Ranking variants of a minibinder against the KCTD19 BTB domain

The starting design is a 93-residue minibinder that lays one edge of its β-sheet along a strand of its target, the BTB domain of human KCTD19 (BTB/POZ domain-containing protein KCTD19). All structures and binding outcomes here are computed, and none is measured.

Target sequence: IKVYVGSHWYATTLQTLLKYPELLSNPQRVYWITYGQTLLIHGDGQMFRHILNFLRLGKLFLPSEFKEWPLFCQEVEEYHIPSLSEAL

Starting binder sequence: HNYGVIAYGAKLKDGREIALLFQDISEEDVRAIIRLLKRFASGELKGSAVYESENRIATVTEKRDYLELDSRLKDRPYPIRIRISIEDARELQ

Backbone model:
Amino acid sequence: IKVYVGSHWYATTLQTLLKYPELLSNPQRVYWITYGQTLLIHGDGQMFRHILNFLRLGKLFLPSEFKEWPLFCQEVEEYHIPSLSEAL
Amino acid sequence: HNYGVIAYGAKLKDGREIALLFQDISEEDVRAIIRLLKRFASGELKGSAVYESENRIATVTEKRDYLELDSRLKDRPYPIRIRISIEDARELQ
């Protein structure tokens, strides 16, 4: 499964994406593209790597000198995933 | 892991299978939605159409190169949005 976010893309599994189904119920931001089994997401592609790791692991793991915290928190709010918001 | 979202394996005439993602859905609703997609792909329907069952509402909208399917359980606030190529929609079984 390819996930395109902004100018970035990531490879993941459908199992990972379905762990937090609220991700998929976000029509302003998230589209499932059946041709090529692709997820299209409107958002900050660099910030998404941390969100993808949350989908995989069930918790956030951020660098100790994470200077982009305000931007990341803003991105997290837009995904509307309660478990992710609680992990902040 | 599937907290109300399932991957339905829709079969195409050429033997391929594509995943349609739904919030929990009955076989009756899947068949009706597939039938609706095929009507758009054949040119029978244009623009947009709504399918409604007891617990679900689904909207198919024709775009230039694909069909957009929004499917929502009525007790959920937001749909899952899917893009299906018109070519694949024509081939759905």
């Amino acid at each position: 499964i390819k996930v395109y976010v902004g100018s970035h893309w990531y490879a993941t599994t459908l199992q990972t994406l379905l762990k937090y189904p609220e991700l998929l119920s976000n029509p302003q931001r998230v589209y499932w593209i059946t041709y090529g089994q692709t997820l299209l997401i409107h958002g900050d592609g660099q910030m998404f790597r941390h969100i993808l790791n949350f989908l995989r692991l069930g918790k956030l793991f951020l660098p100790s000198e994470f200077k982009e915290w305000p931007l990341f928190c803003q991105e997290v709010e837009e995904y509307h995933i309660p478990s992710l918001s609680e992990a902040l | 892991h599937n907290y109300g979202v399932i991957a339905y394996g829709a079969k195409l005439k050429d033997g391929r299978e594509i995943a349609l993602l739904f919030q929990d859905i009955s076989e009756e609703d899947v068949r009706a939605i597939i039938r609706l997609l095929k009507r758009f792909a054949s040119g029978e329907l244009k623009g947009s159409a709504v399918y409604e069952s007891e617990n679900r509402i689904a909207t198919v909208t024709e775009k230039r190169d694909y069909l957009e399917l929004d499917s929502r359980l009525k007790d959920r606030p937001y749909p899952i949005r899917i893009r299906i190529s018109i070519e694949d929609a024509r081939e759905l079984q």

On the binder's sixth strand, Arg81 and Arg83 form backbone hydrogen bonds with target Trp32 and Thr34. Nearby, binder Val5, Leu21, Ile80 and Ile82 cover a hydrophobic patch made of target Leu14, Leu18, Pro21, Leu24 and Trp32. Binder Gln23 hydrogen-bonds to target Ser25, and binder Tyr78 and Pro79 rest against target Pro27. Each mutant is made from the running best and compared with it, beginning with this design.

The first mutant changes isoleucine 80 to valine and isoleucine 82 to alanine, both on the sixth strand. Ile80 contacts target Leu24, and Ile82 contacts target Trp32. The pair is predicted to be deleterious, and the binder cannot be placed on the target with confidence. Both mutations remove carbon atoms, probably leaving the hydrophobic patch less well covered.

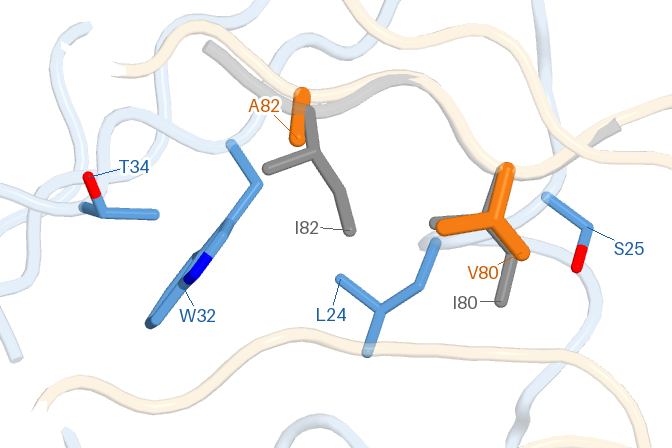
Isoleucine 80 to valine and isoleucine 82 to alanine, with old side chains in gray, new ones in orange, and target Leu24, Ser25, Trp32 and Thr34 in blue. These views use one predicted model apiece and draw its polar contacts as dashes; only those that persist from model to model count as bonds in the text.

Glycine 9 to alanine comes with glutamine 23 to tryptophan. Gly9, on the first strand, has no consistent target contact, while Gln23, on the second, hydrogen-bonds to target Ser25. Computed binding goes down, and no reliable complex emerges. A bulky indole may fit poorly beside the small polar serine, though the added methyl at position 9 could also matter.

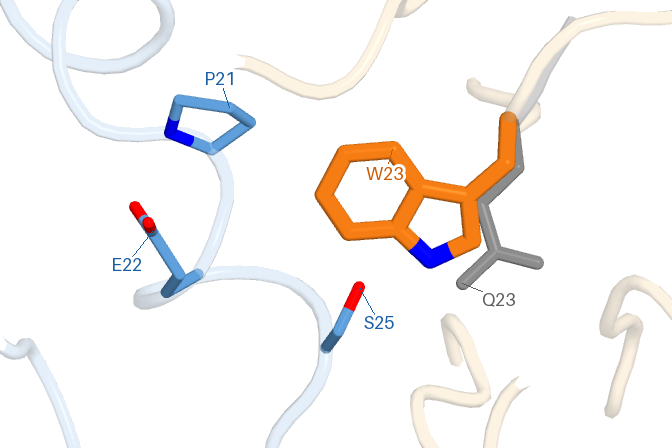
Glutamine 23 to tryptophan, overlaid on the earlier pose, with target Pro21, Glu22 and Ser25.

Next are leucine 21 to phenylalanine and tyrosine 78 to leucine. Leu21 reaches from the second strand to target Leu14, Leu24 and Trp32, and the loop residue Tyr78 leans on target Pro27. The calculation strongly disfavors this mutant and leaves its position uncertain. Phenylalanine is hydrophobic too, but its rigid ring may not fit the space leucine occupies. Losing the tyrosine ring could add to the cost.

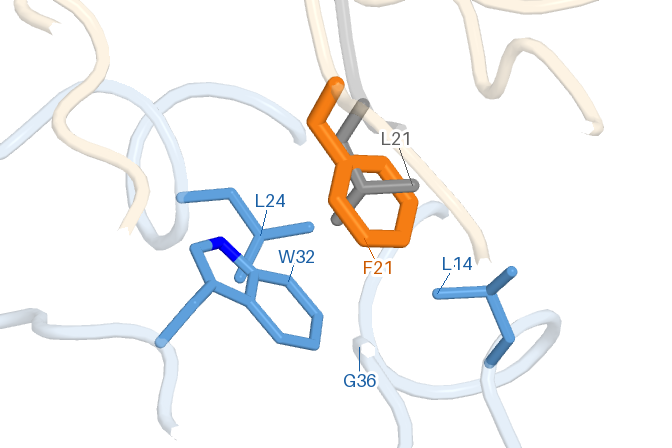
Leucine 21 to phenylalanine among target Leu14, Leu24 and Trp32.

Glutamate 54 to aspartate is paired with isoleucine 82 to alanine. Glu54 lies in a loop with no lasting target contact, whereas Ile82 lies against target Trp32. The mutant is predicted to bind much more weakly, without a dependable bound structure. The likelier cause is Ala82, whose lone methyl can cover little of a tryptophan ring.

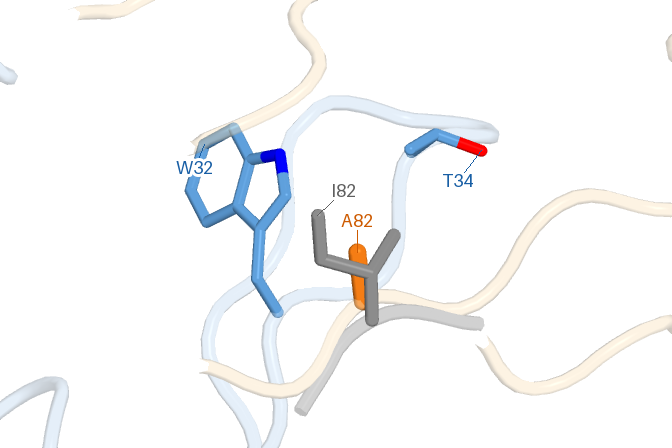
Isoleucine 82 to alanine, superimposed on the earlier pose, with target Trp32 and Thr34.

Another mutant takes valine 5 to tyrosine and glutamate 68 to isoleucine. Val5, on the first strand, meets target Leu18 and Pro21, and Glu68, on the fifth, grazes target Tyr31. Computed binding falls, and the new contacts cannot be assigned reliably. Tyrosine may be too large for this spot against the target's helices, although the effect of Ile68 cannot be separated out.

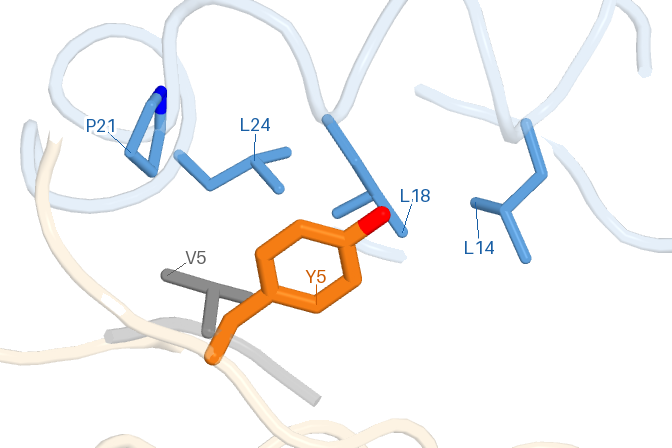
Valine 5 to tyrosine, overlaid on the earlier pose, with target Leu14, Leu18, Pro21 and Leu24.

Alanine 19 to leucine is combined with aspartate 88 to glutamate. Ala19, on the second strand, hydrogen-bonds through its backbone to target Trp32, and Asp88, on the second helix, only brushes target Tyr35. This mutant is predicted to bind much more tightly and becomes the running best, carrying both mutations forward. Leu19 keeps the backbone bond, while Glu88 hydrogen-bonds to target Thr34 and lies against both Thr34 and Tyr35. Binder Val5 gains contact with target Leu24 and binder Ile80 with target Ser25, while binder Leu21 loses target Leu14. Glutamate's extra methylene plausibly provides the reach to engage the target loop, but either mutation may contribute.

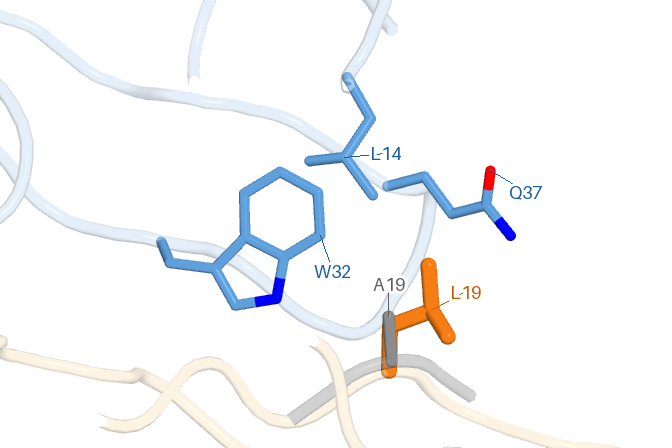
Alanine 19 to leucine beside target Leu14, Trp32 and Gln37.

On this background, leucine 19 to asparagine accompanies glutamine 23 to tryptophan. Leu19 holds the backbone bond to target Trp32, and Gln23 the bond to target Ser25. The combination is predicted to be strongly deleterious and yields no trustworthy complex. Asparagine can make the same backbone bond, so suspicion falls more on Trp23, now seen in two disfavored mutants.

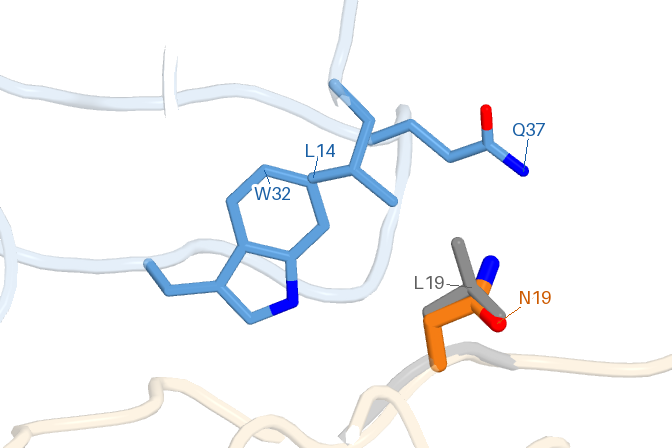
Leucine 19 to asparagine, placed on the earlier pose, with target Leu14, Trp32 and Gln37.

Glutamine 23 to tyrosine is tested with isoleucine 84 to valine. Gln23 bonds to target Ser25, and Ile84, on the sixth strand, lightly touches target Thr34 and Tyr35. Computed binding drops sharply. Yet Tyr23 keeps a hydrogen bond to target Ser25 and rests against it, and binder Tyr78 reaches that serine too. New hydrogen bonds also link binder Arg81 to target Tyr31 and binder Glu88 to the backbone of target Tyr35. These contacts do not explain the loss, a reminder that more contacts need not mean a better design.

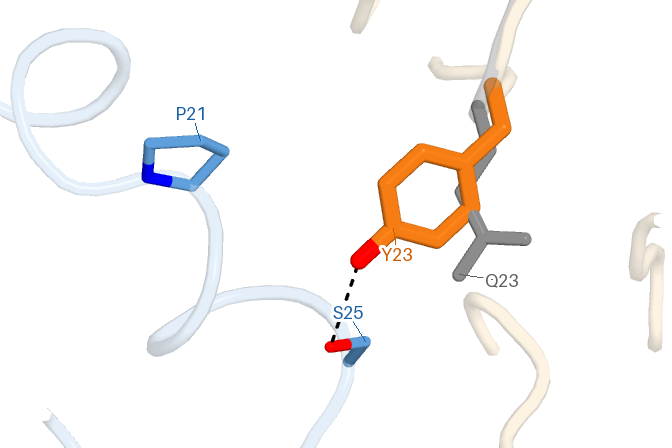
Glutamine 23 to tyrosine near target Pro21 and Ser25.

The next mutant changes arginine 81 to valine and glutamate 88 to valine. Besides pairing with the target strand, Arg81 contacts target Pro27 and Tyr31 and hydrogen-bonds to the proline's backbone. Glu88 engages target Thr34 and Tyr35. The mutant is strongly disfavored by the calculation, and its placement is unresolved. Short, nonpolar valines probably lack both the reach and the side-chain hydrogen bonding used at these sites.

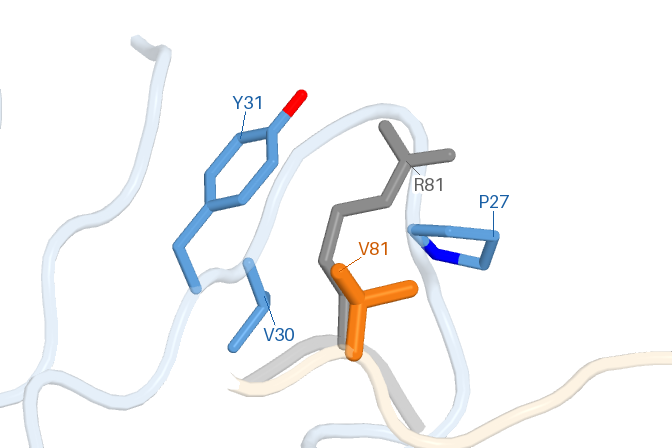
Arginine 81 to valine with target Pro27, Val30 and Tyr31.

Leucine 21 to lysine comes with isoleucine 84 to valine. Leu21 sits against target Leu24 and Trp32, while Ile84 skims target Thr34 and Tyr35. Predicted binding is much weaker, with no well-defined bound arrangement. Burying a charge in a hydrophobic patch is usually costly, which makes Lys21 a plausible cause. However, Val84 has now appeared in two strongly disfavored mutants and cannot be assumed harmless.

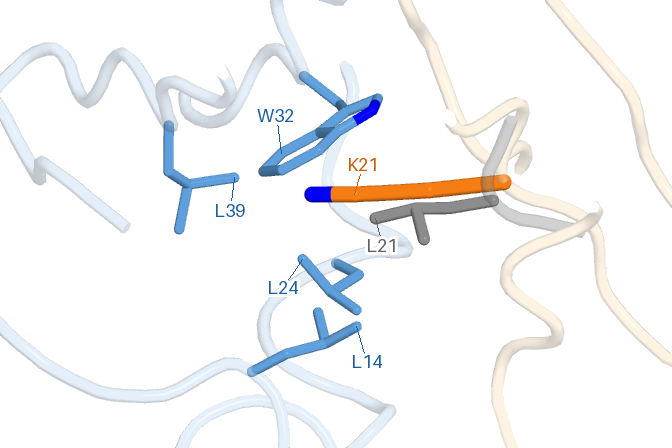
Leucine 21 to lysine, overlaid on the earlier pose, with target Leu14, Leu24, Trp32 and Leu39.

Tyrosine 3 to phenylalanine is paired with glutamate 88 to leucine. Tyr3, in a loop, makes glancing contact with target Pro21 and Glu22, and Glu88 hydrogen-bonds to target Thr34. Computed binding goes down steeply, and the binder's position is uncertain. Both mutations remove polar groups. Losing the glutamate's bond seems the larger change, though the tyrosine hydroxyl may also count.

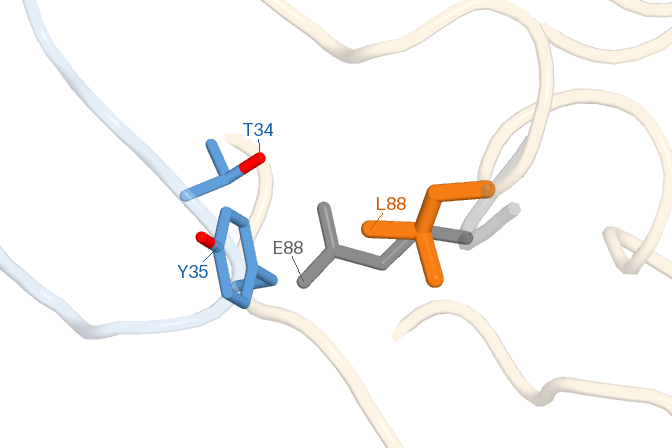
Glutamate 88 to leucine beside target Thr34 and Tyr35.

Isoleucine 6 to phenylalanine joins isoleucine 82 to asparagine. Ile6, on the first strand, makes no regular target contact, and Ile82 covers part of target Trp32. The pair is predicted to be highly deleterious, giving no reliable interface. A polar amide is probably a poor substitute for isoleucine against the indole, and Phe6 might disturb the binder's own fold.

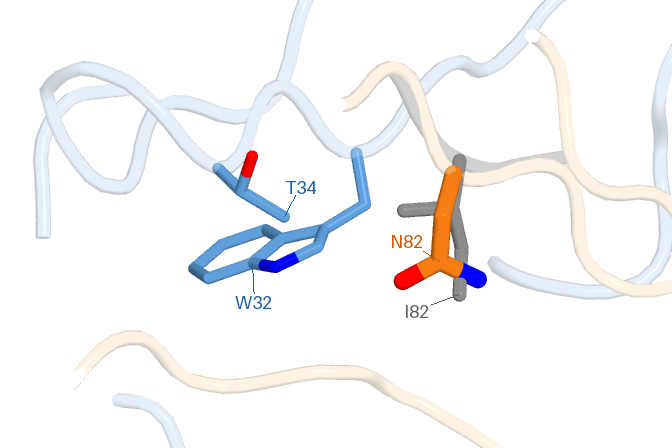
Isoleucine 82 to asparagine with target Trp32 and Thr34.

Next come alanine 7 to valine and isoleucine 80 to alanine. Ala7, on the first strand, just reaches target Leu14, while Ile80 contacts target Leu24 and Ser25. The mutant is predicted to bind far more weakly and cannot be positioned confidently. Shortening residue 80 may open a gap over the target leucine, and enlarging residue 7 may cause crowding.

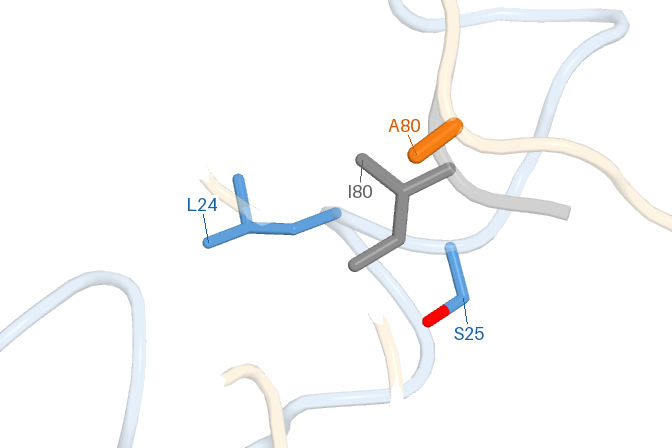
Isoleucine 80 to alanine near target Leu24 and Ser25.

Glycine 4 to serine is combined with arginine 81 to tyrosine. Gly4 is a loop residue without a stable target contact, and Arg81 spans target Pro27 and Tyr31. The pair is predicted to be beneficial, so both mutations enter the running best. Tyr81 retains the backbone pairing with target Trp32 and the contact with target Tyr31, but exchanges target Pro27 for a hydrogen bond and packing with target Arg29. Ser4 grazes target Pro21, and binder Tyr3 now settles against that proline. Binder Tyr78 gains target Ser25 and Asn26, while binder Pro79 loses target Pro27. Unlike valine, tyrosine shares arginine's long reach and polar tip, which may suit this site, although the gain could also come from Ser4 adjusting its loop.

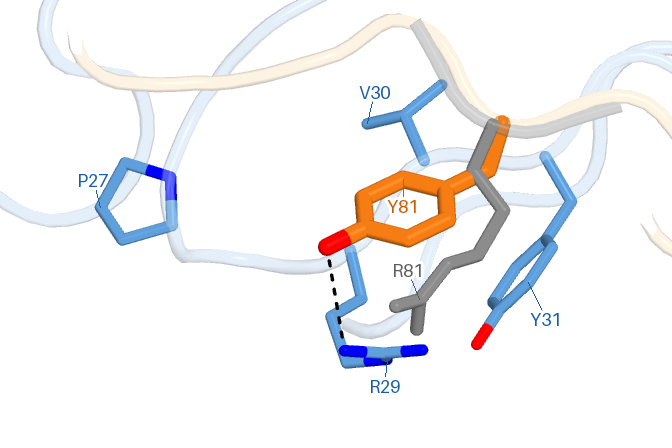
Arginine 81 to tyrosine among target Pro27, Arg29, Val30 and Tyr31.

Glutamate 68 to tryptophan is tested with glutamate 88 to isoleucine. Glu68 has a marginal contact with target Tyr31, and Glu88 engages target Thr34 and Tyr35. The calculation strongly disfavors the mutant and finds no dependable complex. Valine, leucine and isoleucine at position 88 have each accompanied a large loss. That suggests a need for glutamate's hydrogen bonding, though each came with a second mutation.

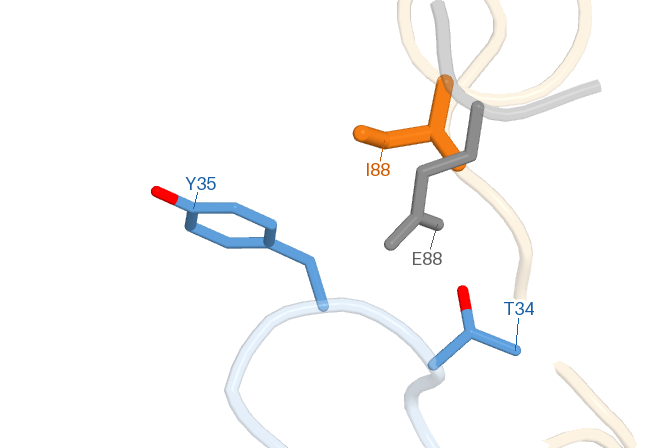
Glutamate 88 to isoleucine beside target Thr34 and Tyr35.

Serine 4 to leucine accompanies arginine 83 to leucine. Ser4 brushes target Pro21, while Arg83 lies over target Tyr31 and Ile33 and bonds through its backbone to target Trp32 and Thr34. The mutant is predicted to be neutral, and the running best stays. Leu83 preserves these interactions, Leu4 has no persistent contact, and binder Glu88 adds a bond to the backbone of target Tyr35. Position 83 therefore seems to work through its backbone and nonpolar surface, without needing a charge.

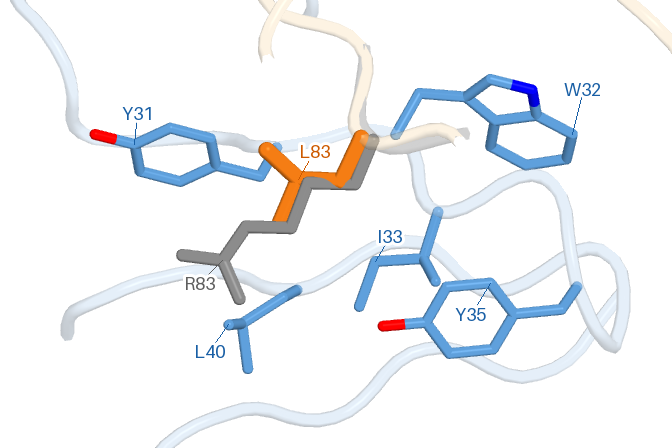
Arginine 83 to leucine with target Tyr31, Trp32 and Ile33.

Leucine 19 to asparagine is now paired with tyrosine 78 to glutamate. Leu19 makes its backbone bond to target Trp32, and Tyr78 lies along target Ser25, Asn26 and Pro27. Computed binding is about unchanged, and neither mutation is kept. Asn19 retains the backbone bond, touches target Leu14 and hydrogen-bonds to target Gln37. Glu78 contacts only target Pro27, which binder Pro79 and Tyr81 now also reach, while binder Ile80 loses target Leu24. Both mutated positions appear tolerant, unless their effects cancel. This also supports Trp23 as the main problem in the earlier Asn19 mutant.

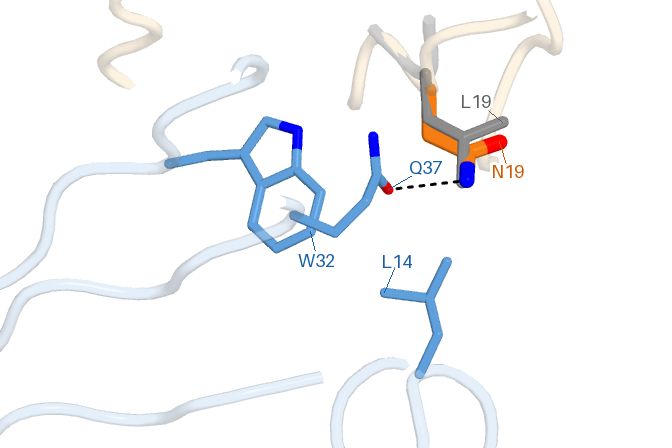
Leucine 19 to asparagine near target Leu14, Trp32 and Gln37.

Tyrosine 78 to leucine comes with isoleucine 80 to tryptophan. Tyr78 contacts target Ser25 through Pro27, and Ile80 meets target Leu24. The mutant is predicted to bind much more weakly, with no clear bound position. Since position 78 can accept glutamate, crowding by Trp80 is a reasonable explanation. Still, both mutants containing Leu78 fare badly, so the leucine may share the blame.

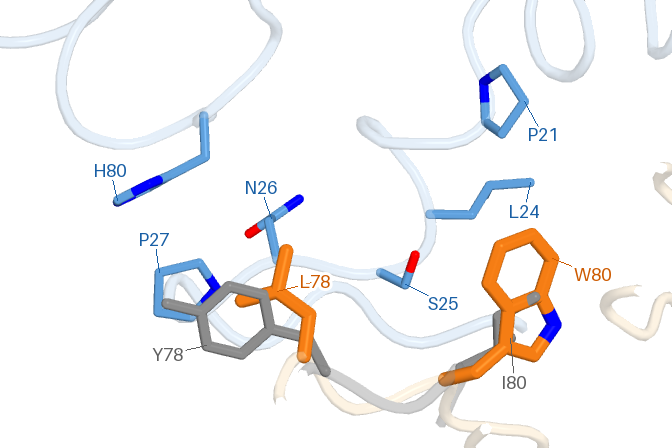
Tyrosine 78 to leucine and isoleucine 80 to tryptophan, superimposed on the earlier pose, with target Leu24, Ser25, Asn26 and Pro27.

Tyrosine 81 to arginine is combined with arginine 83 to isoleucine. Tyr81 contacts target Arg29 and Tyr31, and Arg83 covers target Tyr31 and Ile33. Computed binding goes up sharply, and this mutant becomes the running best. Arg81 again contacts target Pro27 and Tyr31 and bonds to the proline's backbone, while Ile83 keeps the packing and strand pairing of the residue it replaces. Binder Pro79 regains target Pro27, and binder Tyr78 loses its packing along target Ser25 through Pro27. Being β-branched, isoleucine favors a strand conformation and may steady the paired edge better than arginine or leucine. Neither mutation is tested alone, however, so the gain belongs to the pair.

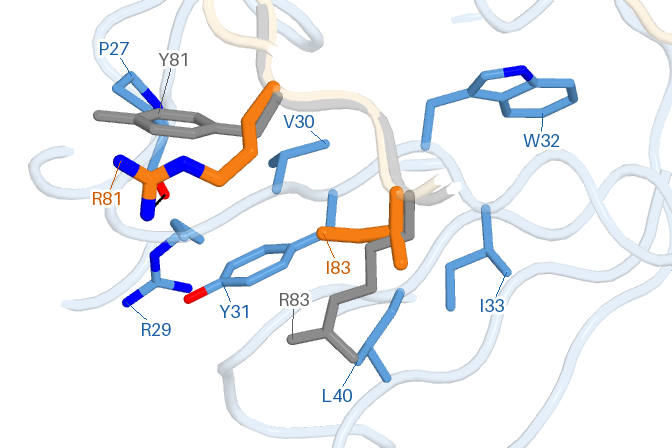
Tyrosine 81 to arginine and arginine 83 to isoleucine with target Pro27, Arg29, Tyr31, Trp32 and Ile33.

This mutant is the best design overall, with a confidently modelled interface and much tighter predicted binding than the start. Its net mutations are glycine 4 to serine, alanine 19 to leucine, arginine 83 to isoleucine and aspartate 88 to glutamate.

Final binder sequence: HNYSVIAYGAKLKDGREILLLFQDISEEDVRAIIRLLKRFASGELKGSAVYESENRIATVTEKRDYLELDSRLKDRPYPIRIIISIEEARELQ

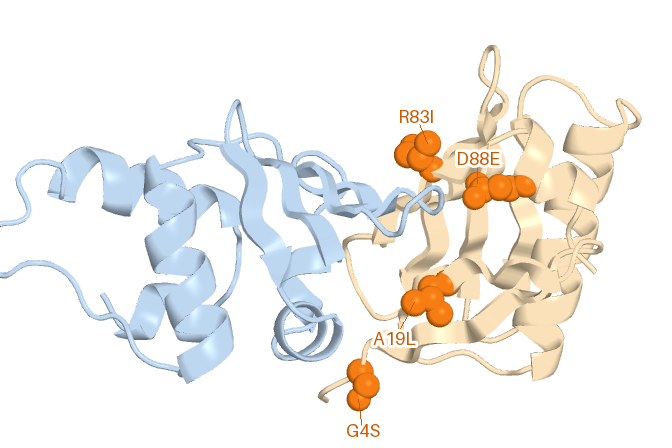
The whole final complex, with the target in pale blue, the binder in pale orange, and side chains that differ from the start as orange spheres.

Against this target, the predictions favor a binder whose edge strand pairs with target Trp32 and Thr34 through the backbone at positions 81 and 83. The preferred combination is arginine at 81, reaching target Pro27 and Tyr31, with isoleucine at 83 over target Tyr31 and Ile33. Tyrosine at 81 and leucine at 83 are also accommodated. Beside this strand, the predictions favor aliphatic side chains of closely matched size: binder Val5 against target Leu18 and Pro21, and binder Leu21, Ile80 and Ile82 over target Leu24 and Trp32.

At the margins, they favor polar side chains with enough reach, namely binder Gln23 for target Ser25 and binder Glu88 for target Thr34 and Tyr35. Binder positions 4 and 19 appear more permissive. The changes to avoid, each judged alongside a second mutation, are aromatic rings at binder positions 5, 21, 23 and 80, smaller residues at 80, 82 and possibly 84, a charge at 21 or a polar group at 82, valine at 81, and nonpolar replacements for Glu88.